# Varying a minibinder against an FMN reductase-like protein

The starting design is a 67-residue minibinder that lays a sheet and a helix against its target, an NADPH-dependent FMN reductase-like domain-containing protein from Chloroflexota. All structures and outcomes here are computed rather than measured, and real binding may differ.

Target sequence: MTRILGINGSIRPRSSADRALQFTLKALEANGAQCETFEIGSLPLLDGRPEDQYPAAVGAWRAACSAADGFVIAVPSYHGAMPGGLKNALDFIDLPHAGGKPFAIIGIAGGDAEPPVTDVVRVMRHIGAVAAVPDVVISRASNHWGAGDEPANAGVKIAIAKVAEGLVALAVLRAAGQLPEP

Starting binder sequence: MLKLTKEEKKFLKENFGLTINEEKGTVTFEFPMFDADNNLGKAKDTMPEEGISENIEYLLAFKELFK

Structure prediction before any mutation:
Amino acid sequence: MTRILGINGSIRPRSSADRALQFTLKALEANGAQCETFEIGSLPLLDGRPEDQYPAAVGAWRAACSAADGFVIAVPSYHGAMPGGLKNALDFIDLPHAGGKPFAIIGIAGGDAEPPVTDVVRVMRHIGAVAAVPDVVISRASNHWGAGDEPANAGVKIAIAKVAEGLVALAVLRAAGQLPEP
Amino acid sequence: MLKLTKEEKKFLKENFGLTINEEKGTVTFEFPMFDADNNLGKAKDTMPEEGISENIEYLLAFKELFK
């Protein structure tokens, strides 16, 4: 079974990012993926302490990433960039955990959602993940996503469905050993 | 600094949207995105090549897959 790890980059439950994530996970599951999430808010700050002094949550995070065949990350705009908590989570992983794995970013913000998406793509490429499917940029989110679990905008639904299909297709190839290993 | 053949540079650009500037030691990458109306656009960003050279070499391994 192809495994995709979903990350709520806002950390806040029921945020616009969390709802976008949950909707996207349903689309990924409809394409045959087994989806899991990890609560990145449980992580300490990466502060240079000896590795054996970090709490178990760090090992659990790395293990979750290592077990995944692909990633989906929902990200809001905090000052035009990704939230600090998301950046901190990404600082704990590297090539052994994410290398060679496809990912997709769902940016969602009241203003312009492209800058935080670009921010996350840069980081994911640096740690060796593969940017091989389009991302989704939901700017002016109040026009497209109300308080419910589904977007009001048909364009958002279609874009997410296309990205979910592409991400699962690549993750299936990865899980089958049909992509190069790092 | 990573040295790439002309063929390798072409492969990276065509398959991953990566353009290497060897003189500056940078990589520029493009990636596609859908907006909220399902319109396909793209964005790009530039970052130092240093620190990701091993990831670029890994991407070149995909040549066997794409042949």

The binder's second strand pairs with target Asp135 and Val137 through the backbones of Pro32 and Phe34, and the chain turns at Ala36. The sheet's face covers the target helix bearing Thr118, Arg122 and Arg125. On the binder's second helix, Asn55 hydrogen-bonds to the backbone of target His126, while Tyr58, Ala61, Phe62 and Leu65 gather around target Pro180. Below, residues are the binder's unless assigned to the target.

## The second helix and the pairing strand

The first trial puts serine in place of both Asp35 and Leu65, and the target is predicted to find this binder a looser partner. Asp35 only grazes the target, but Leu65 rests on target Pro180. The variant has no reliable placement, so lost nonpolar packing is only a plausible cause.

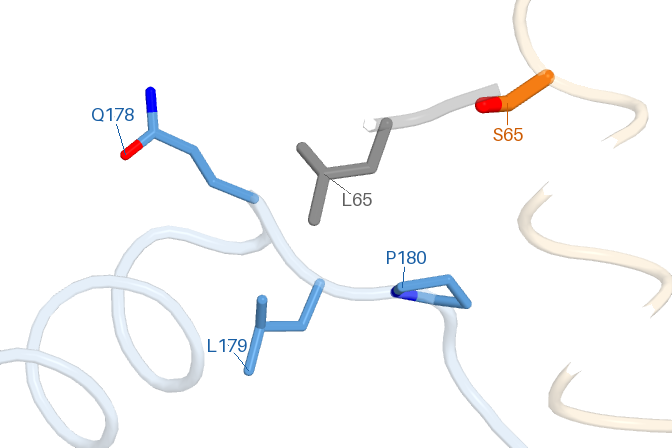
Serine (orange) in place of Leu65 (gray), overlaid on the earlier pose beside target Gln178, Leu179 and Pro180 (blue). Only one of the repeated predictions is pictured each time, with dashes for its possible hydrogen bonds; only those that persist from model to model count as bonds in the text.

With asparagine in place of Phe29 and valine in place of both Met33 and Ala61, predicted binding goes down. The original residues touch the target's helix, strand and Pro180, respectively. Asparagine would cover the helix less well than an aromatic ring, but the new contacts are uncertain and no mutation can be singled out.

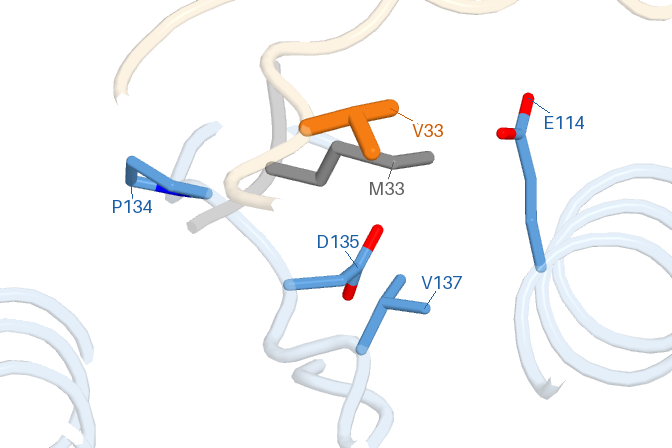
Valine in place of Met33, overlaid on the earlier pose near target Glu114, Asp135 and Val137.

Tyrosine in place of Phe34 seems favorable to modelled binding and is carried forward. Either ring lies against target Pro134, Ala159, Lys162 and Val163, with the same backbone pairing. The hydroxyl may suit the polar surroundings of the lysine, though the contacts do not explain the gain.

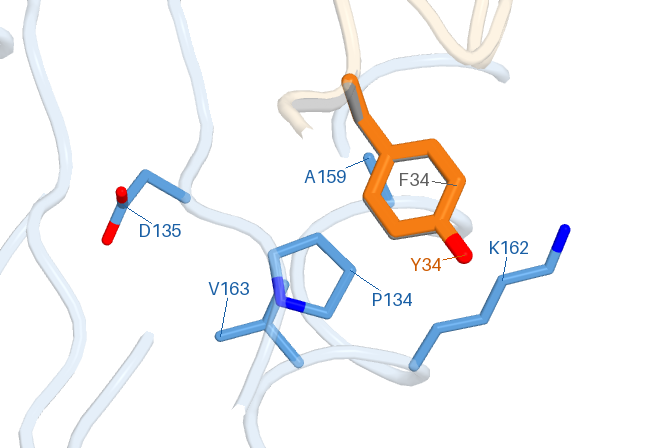
Tyrosine in place of Phe34 among target Pro134, Ala159, Lys162 and Val163.

## The third strand and the backbone hydrogen bonds

Methionine in place of Leu40 and alanine in place of Lys44 are expected to make a looser partner than the best design so far. Here Leu40 has no lasting contact and Lys44 merely brushes target Thr118. The variant cannot be placed reliably, and such sparse contacts leave the loss unexplained.

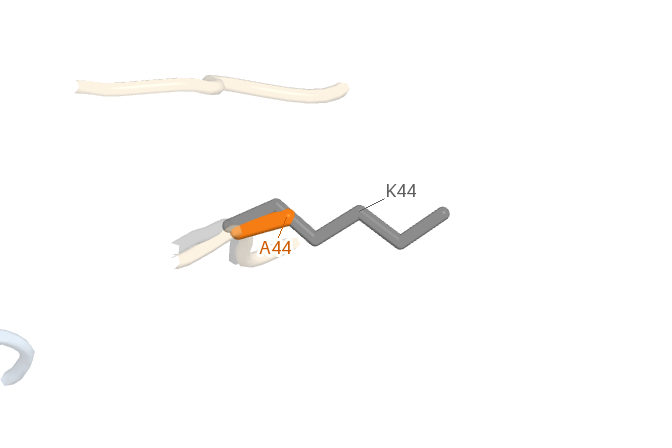
Alanine in place of Lys44, with no target residue near enough to show.

With phenylalanine in place of Asn55, computed binding falls sharply. In the best design so far, Asn55 hydrogen-bonds to the backbone of target Arg125. A phenyl ring cannot make that bond and needs more room, which may be why no clear binding arrangement emerges.

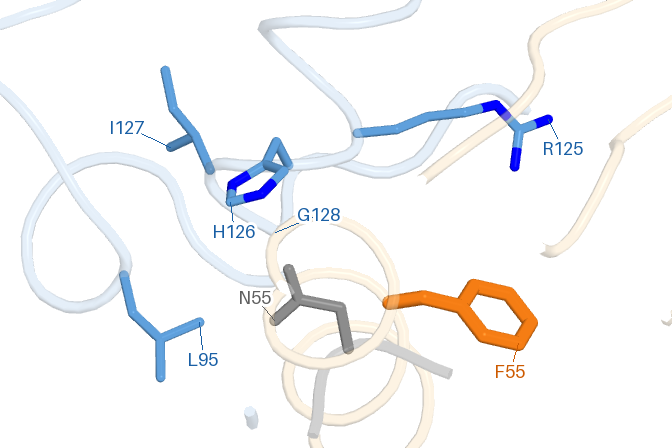
Phenylalanine in place of Asn55, overlaid on the earlier pose by target Arg125, His126 and Gly128.

Proline in place of Ala36, threonine in place of Asp45 and valine in place of Phe62 together appear unfavorable to predicted binding. The Ala36 backbone hydrogen-bonds to target Asn153 and Val156, Asp45 forms a salt bridge with target Arg122, and Phe62 meets target Pro180. The new contacts are unresolved, but each site could suffer: proline lacks an amide hydrogen, threonine a charge, and valine the ring's reach.

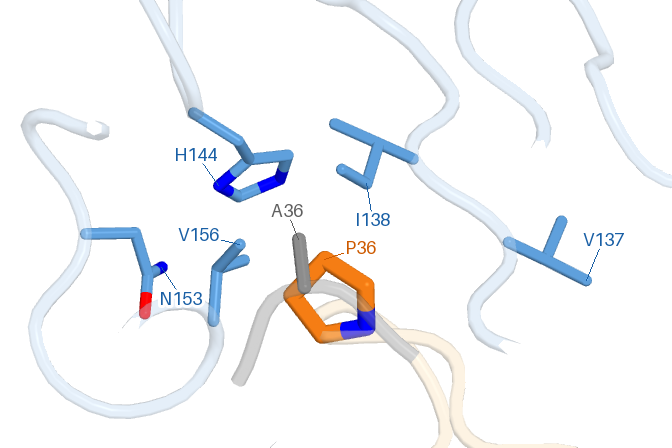
Proline in place of Ala36 near target Ile138, His144, Asn153 and Val156.

Given leucine in place of Phe16 and glycine in place of Asn55, the target is predicted to find a much looser partner. Phe16 only skims target Arg125, whereas Asn55 bonds to its backbone. The variant's position is unclear, but glycine removes the bonding side chain and tends to loosen helices, making it the likelier cause.

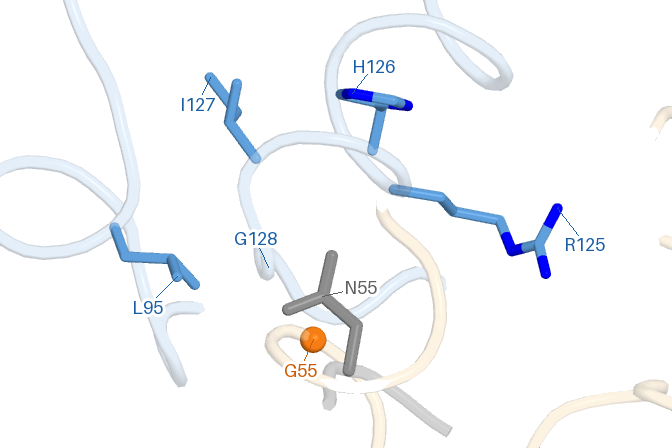
Glycine in place of Asn55 beside target Arg125, His126 and Gly128.

## The turn and the interface rim

With aspartate in place of Leu18, glycine in place of Asn38 and glutamate in place of Gly51, modelled binding goes up, and all three are carried forward. Asp18 turns a glancing contact with target Arg125 into a salt bridge, and Glu51 gains a backbone hydrogen bond to target His126. Gly38 gives up asparagine's packing on target Gly155 and Ile158, but may ease the adjoining turn. This trial cannot divide the credit.

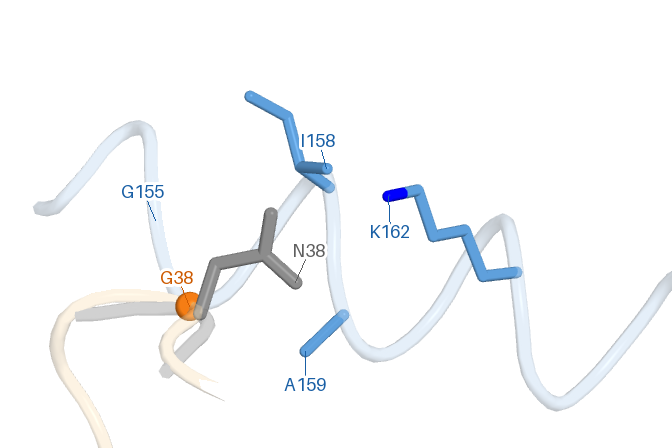
Glycine in place of Asn38 opposite target Gly155, Ile158, Ala159 and Lys162.

Asparagine back in place of Gly38, on its own, seems strongly unfavorable to predicted binding. Glycine hardly touches target Gly155 and Ala159, yet without it the binder has no dependable placement. Its value probably lies in its small size or backbone freedom.

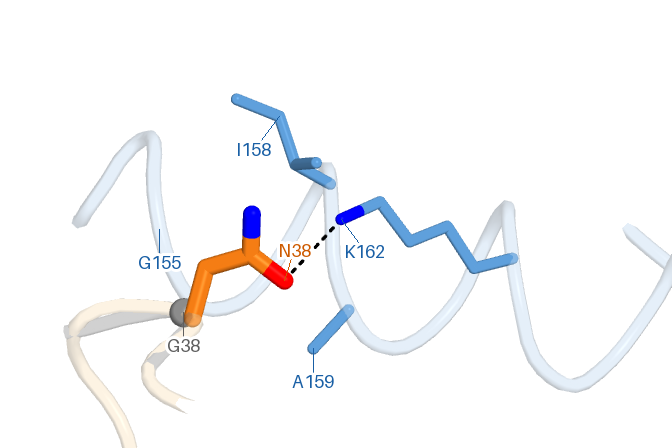
Asparagine in place of Gly38 opposite target Gly155, Ile158, Ala159 and Lys162.

Phenylalanine in place of Asn55 with tyrosine in place of Phe62 is expected to give a far looser partner. Asn55 now hydrogen-bonds to target Arg125 and the backbone of target Ala129, while Phe62 rests on target Pro180. The new contacts are uncertain. Since Phe55 was costly alone, the tyrosine need not be at fault.

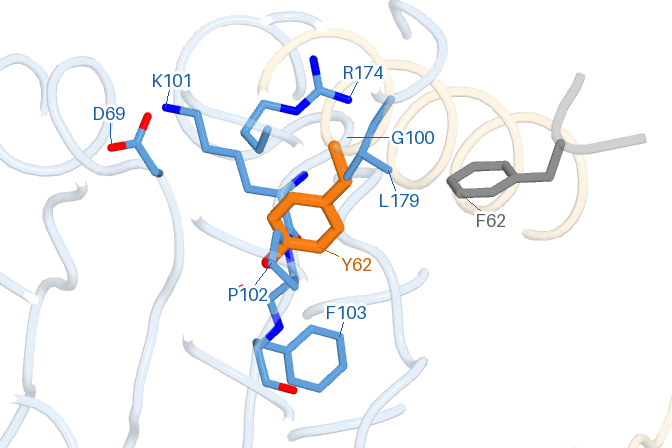
Tyrosine in place of Phe62, overlaid on the earlier pose near target Gly100, Arg174 and Leu179.

## The face of the sheet

With glutamine in place of Met33 and tyrosine in place of both Ala43 and Leu59, computed binding drops steeply. Met33 lies across target Glu114, Asp135 and Val137, Ala43 also meets that glutamate, and Leu59 grazes target Arg125. No convincing complex results, perhaps because the mutations bring polarity and bulk into a close fit.

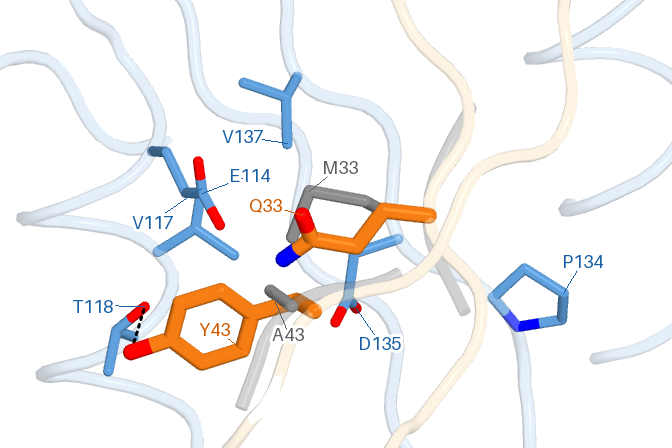
Glutamine in place of Met33 and tyrosine in place of Ala43 near target Glu114, Thr118 and Val137.

Tyrosine in place of both Met33 and Asp45, with glutamine in place of Gly38, appears highly unfavorable to modelled binding. The variant's contacts cannot be established. It loses the charge that pairs with target Arg122, the glycine by the turn and the flexible chain against target Val137, and any of these could matter.

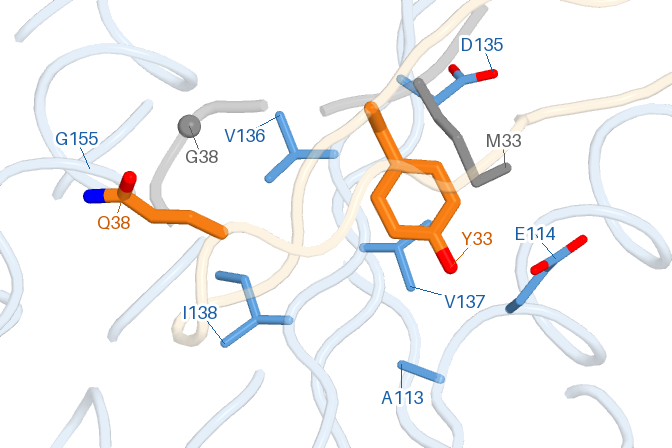
Tyrosine in place of Met33 and glutamine in place of Gly38, overlaid on the earlier pose near target Glu114, Val137 and Gly155.

If the binder takes isoleucine in place of Met33 and glycine in place of Glu51, the target is predicted to find it a tighter partner. Both mutations are kept. Ile33 still meets target Asp135 and Val137 but leaves target Glu114. Gly51 retains the backbone bond to target His126, so that bond needs no glutamate. Nothing in these contacts clearly accounts for the gain.

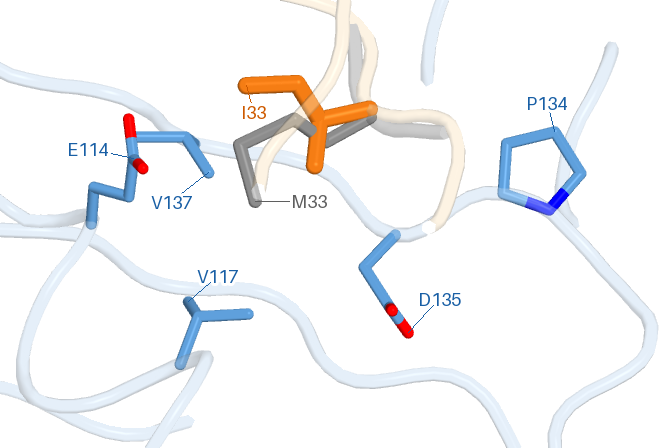
Isoleucine in place of Met33 near target Glu114, Asp135 and Val137.

With isoleucine in place of Phe31, asparagine in place of Gly38 and lysine in place of Gly41, predicted binding goes far down. Ile31 keeps target Thr118 and Val121 but loses target Asp135, and position 41 still has no lasting contact. Asn38 adds packing on target Gly155 and Ile158 and a hydrogen bond to target Lys162, yet its earlier solo trial makes it the leading suspect. Added contacts need not improve a design.

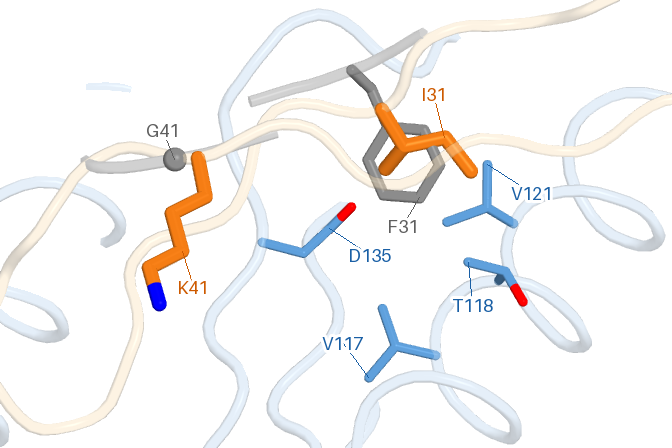
Isoleucine in place of Phe31 and lysine in place of Gly41, with target Thr118, Val121 and Asp135.

Methionine in place of Tyr34, glycine in place of Ile52 and tryptophan in place of Tyr58 seem very unfavorable to computed binding. Met34 preserves the strand pairing but misses target Val163, and Gly52 gives up packing on target His126. Trp58 loses both the packing on target Pro180 and the hydrogen bond to its backbone. These losses may add up.

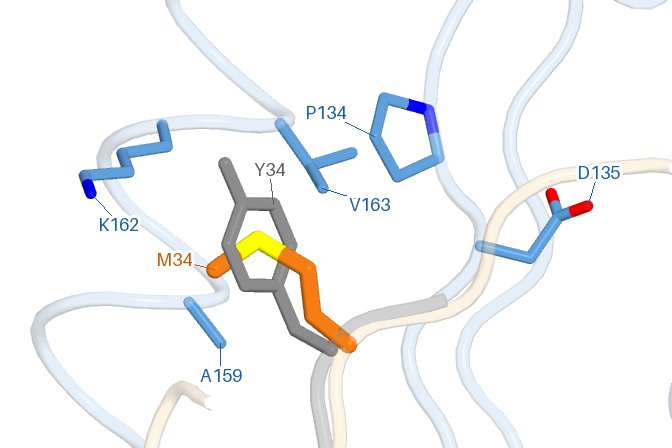
Methionine in place of Tyr34 among target Pro134, Ala159, Lys162 and Val163.

Leucine in place of Asp18, isoleucine in place of Phe31 and methionine in place of Ile33 are expected to make a tighter partner, and all are kept. Leu18 surrenders the salt bridge to target Arg125, and Ile31 leaves target Asp135 while still covering target Thr118 and Val121. Met33 regains target Glu114, and Asn55 trades a hydrogen bond to target Arg125 for one to the backbone of target His126. Isoleucine favors strands and may fit well beside methionine, but its own effect is not isolated.

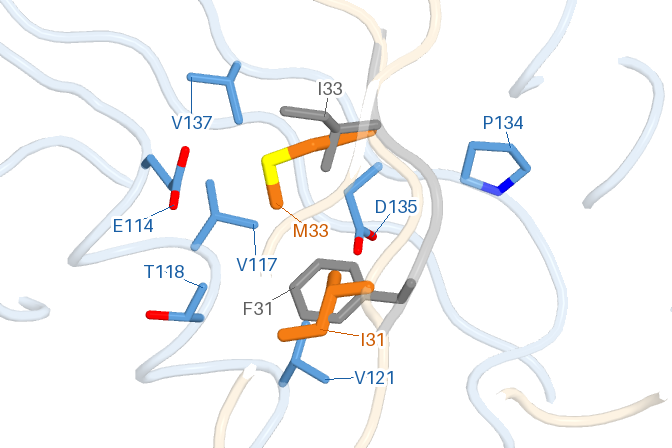
Methionine in place of Ile33 and isoleucine in place of Phe31 against target Glu114, Thr118, Val121 and Val137.

## The whole interface

This last variant is the best overall, with predicted binding far better than the start's. It differs from the start only by isoleucine in place of Phe31, tyrosine in place of Phe34 and glycine in place of Asn38.

Final binder sequence: MLKLTKEEKKFLKENFGLTINEEKGTVTFEIPMYDADGNLGKAKDTMPEEGISENIEYLLAFKELFK

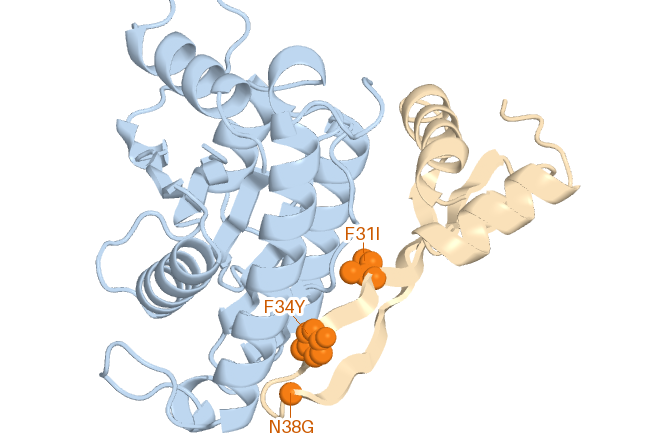
The final complex, with the target pale blue, the binder pale orange and the side chains that differ from the start as orange spheres.

The predictions favor a binder whose backbone at positions 32 to 36 pairs with target Asp135 and Val137. The preferences best supported by single mutations are tyrosine over phenylalanine at 34, glycine over asparagine at 38, and asparagine over phenylalanine at 55, where a compact amide can bond to the backbone of target Arg125 and His126.

On less direct evidence, they favor nonpolar side chains at 29, 31 and 33 over the target's helix and strand, small ones at 36 and 43, and an acid at 45 facing target Arg122. Ile52 covers target His126, while Tyr58 and its nonpolar neighbors hold target Pro180. A salt bridge from position 18 appears dispensable. The predictions argue against a side chain at 38, a ring or glycine at 55, and combinations that crowd the sheet's face or strip packing from around target Pro180.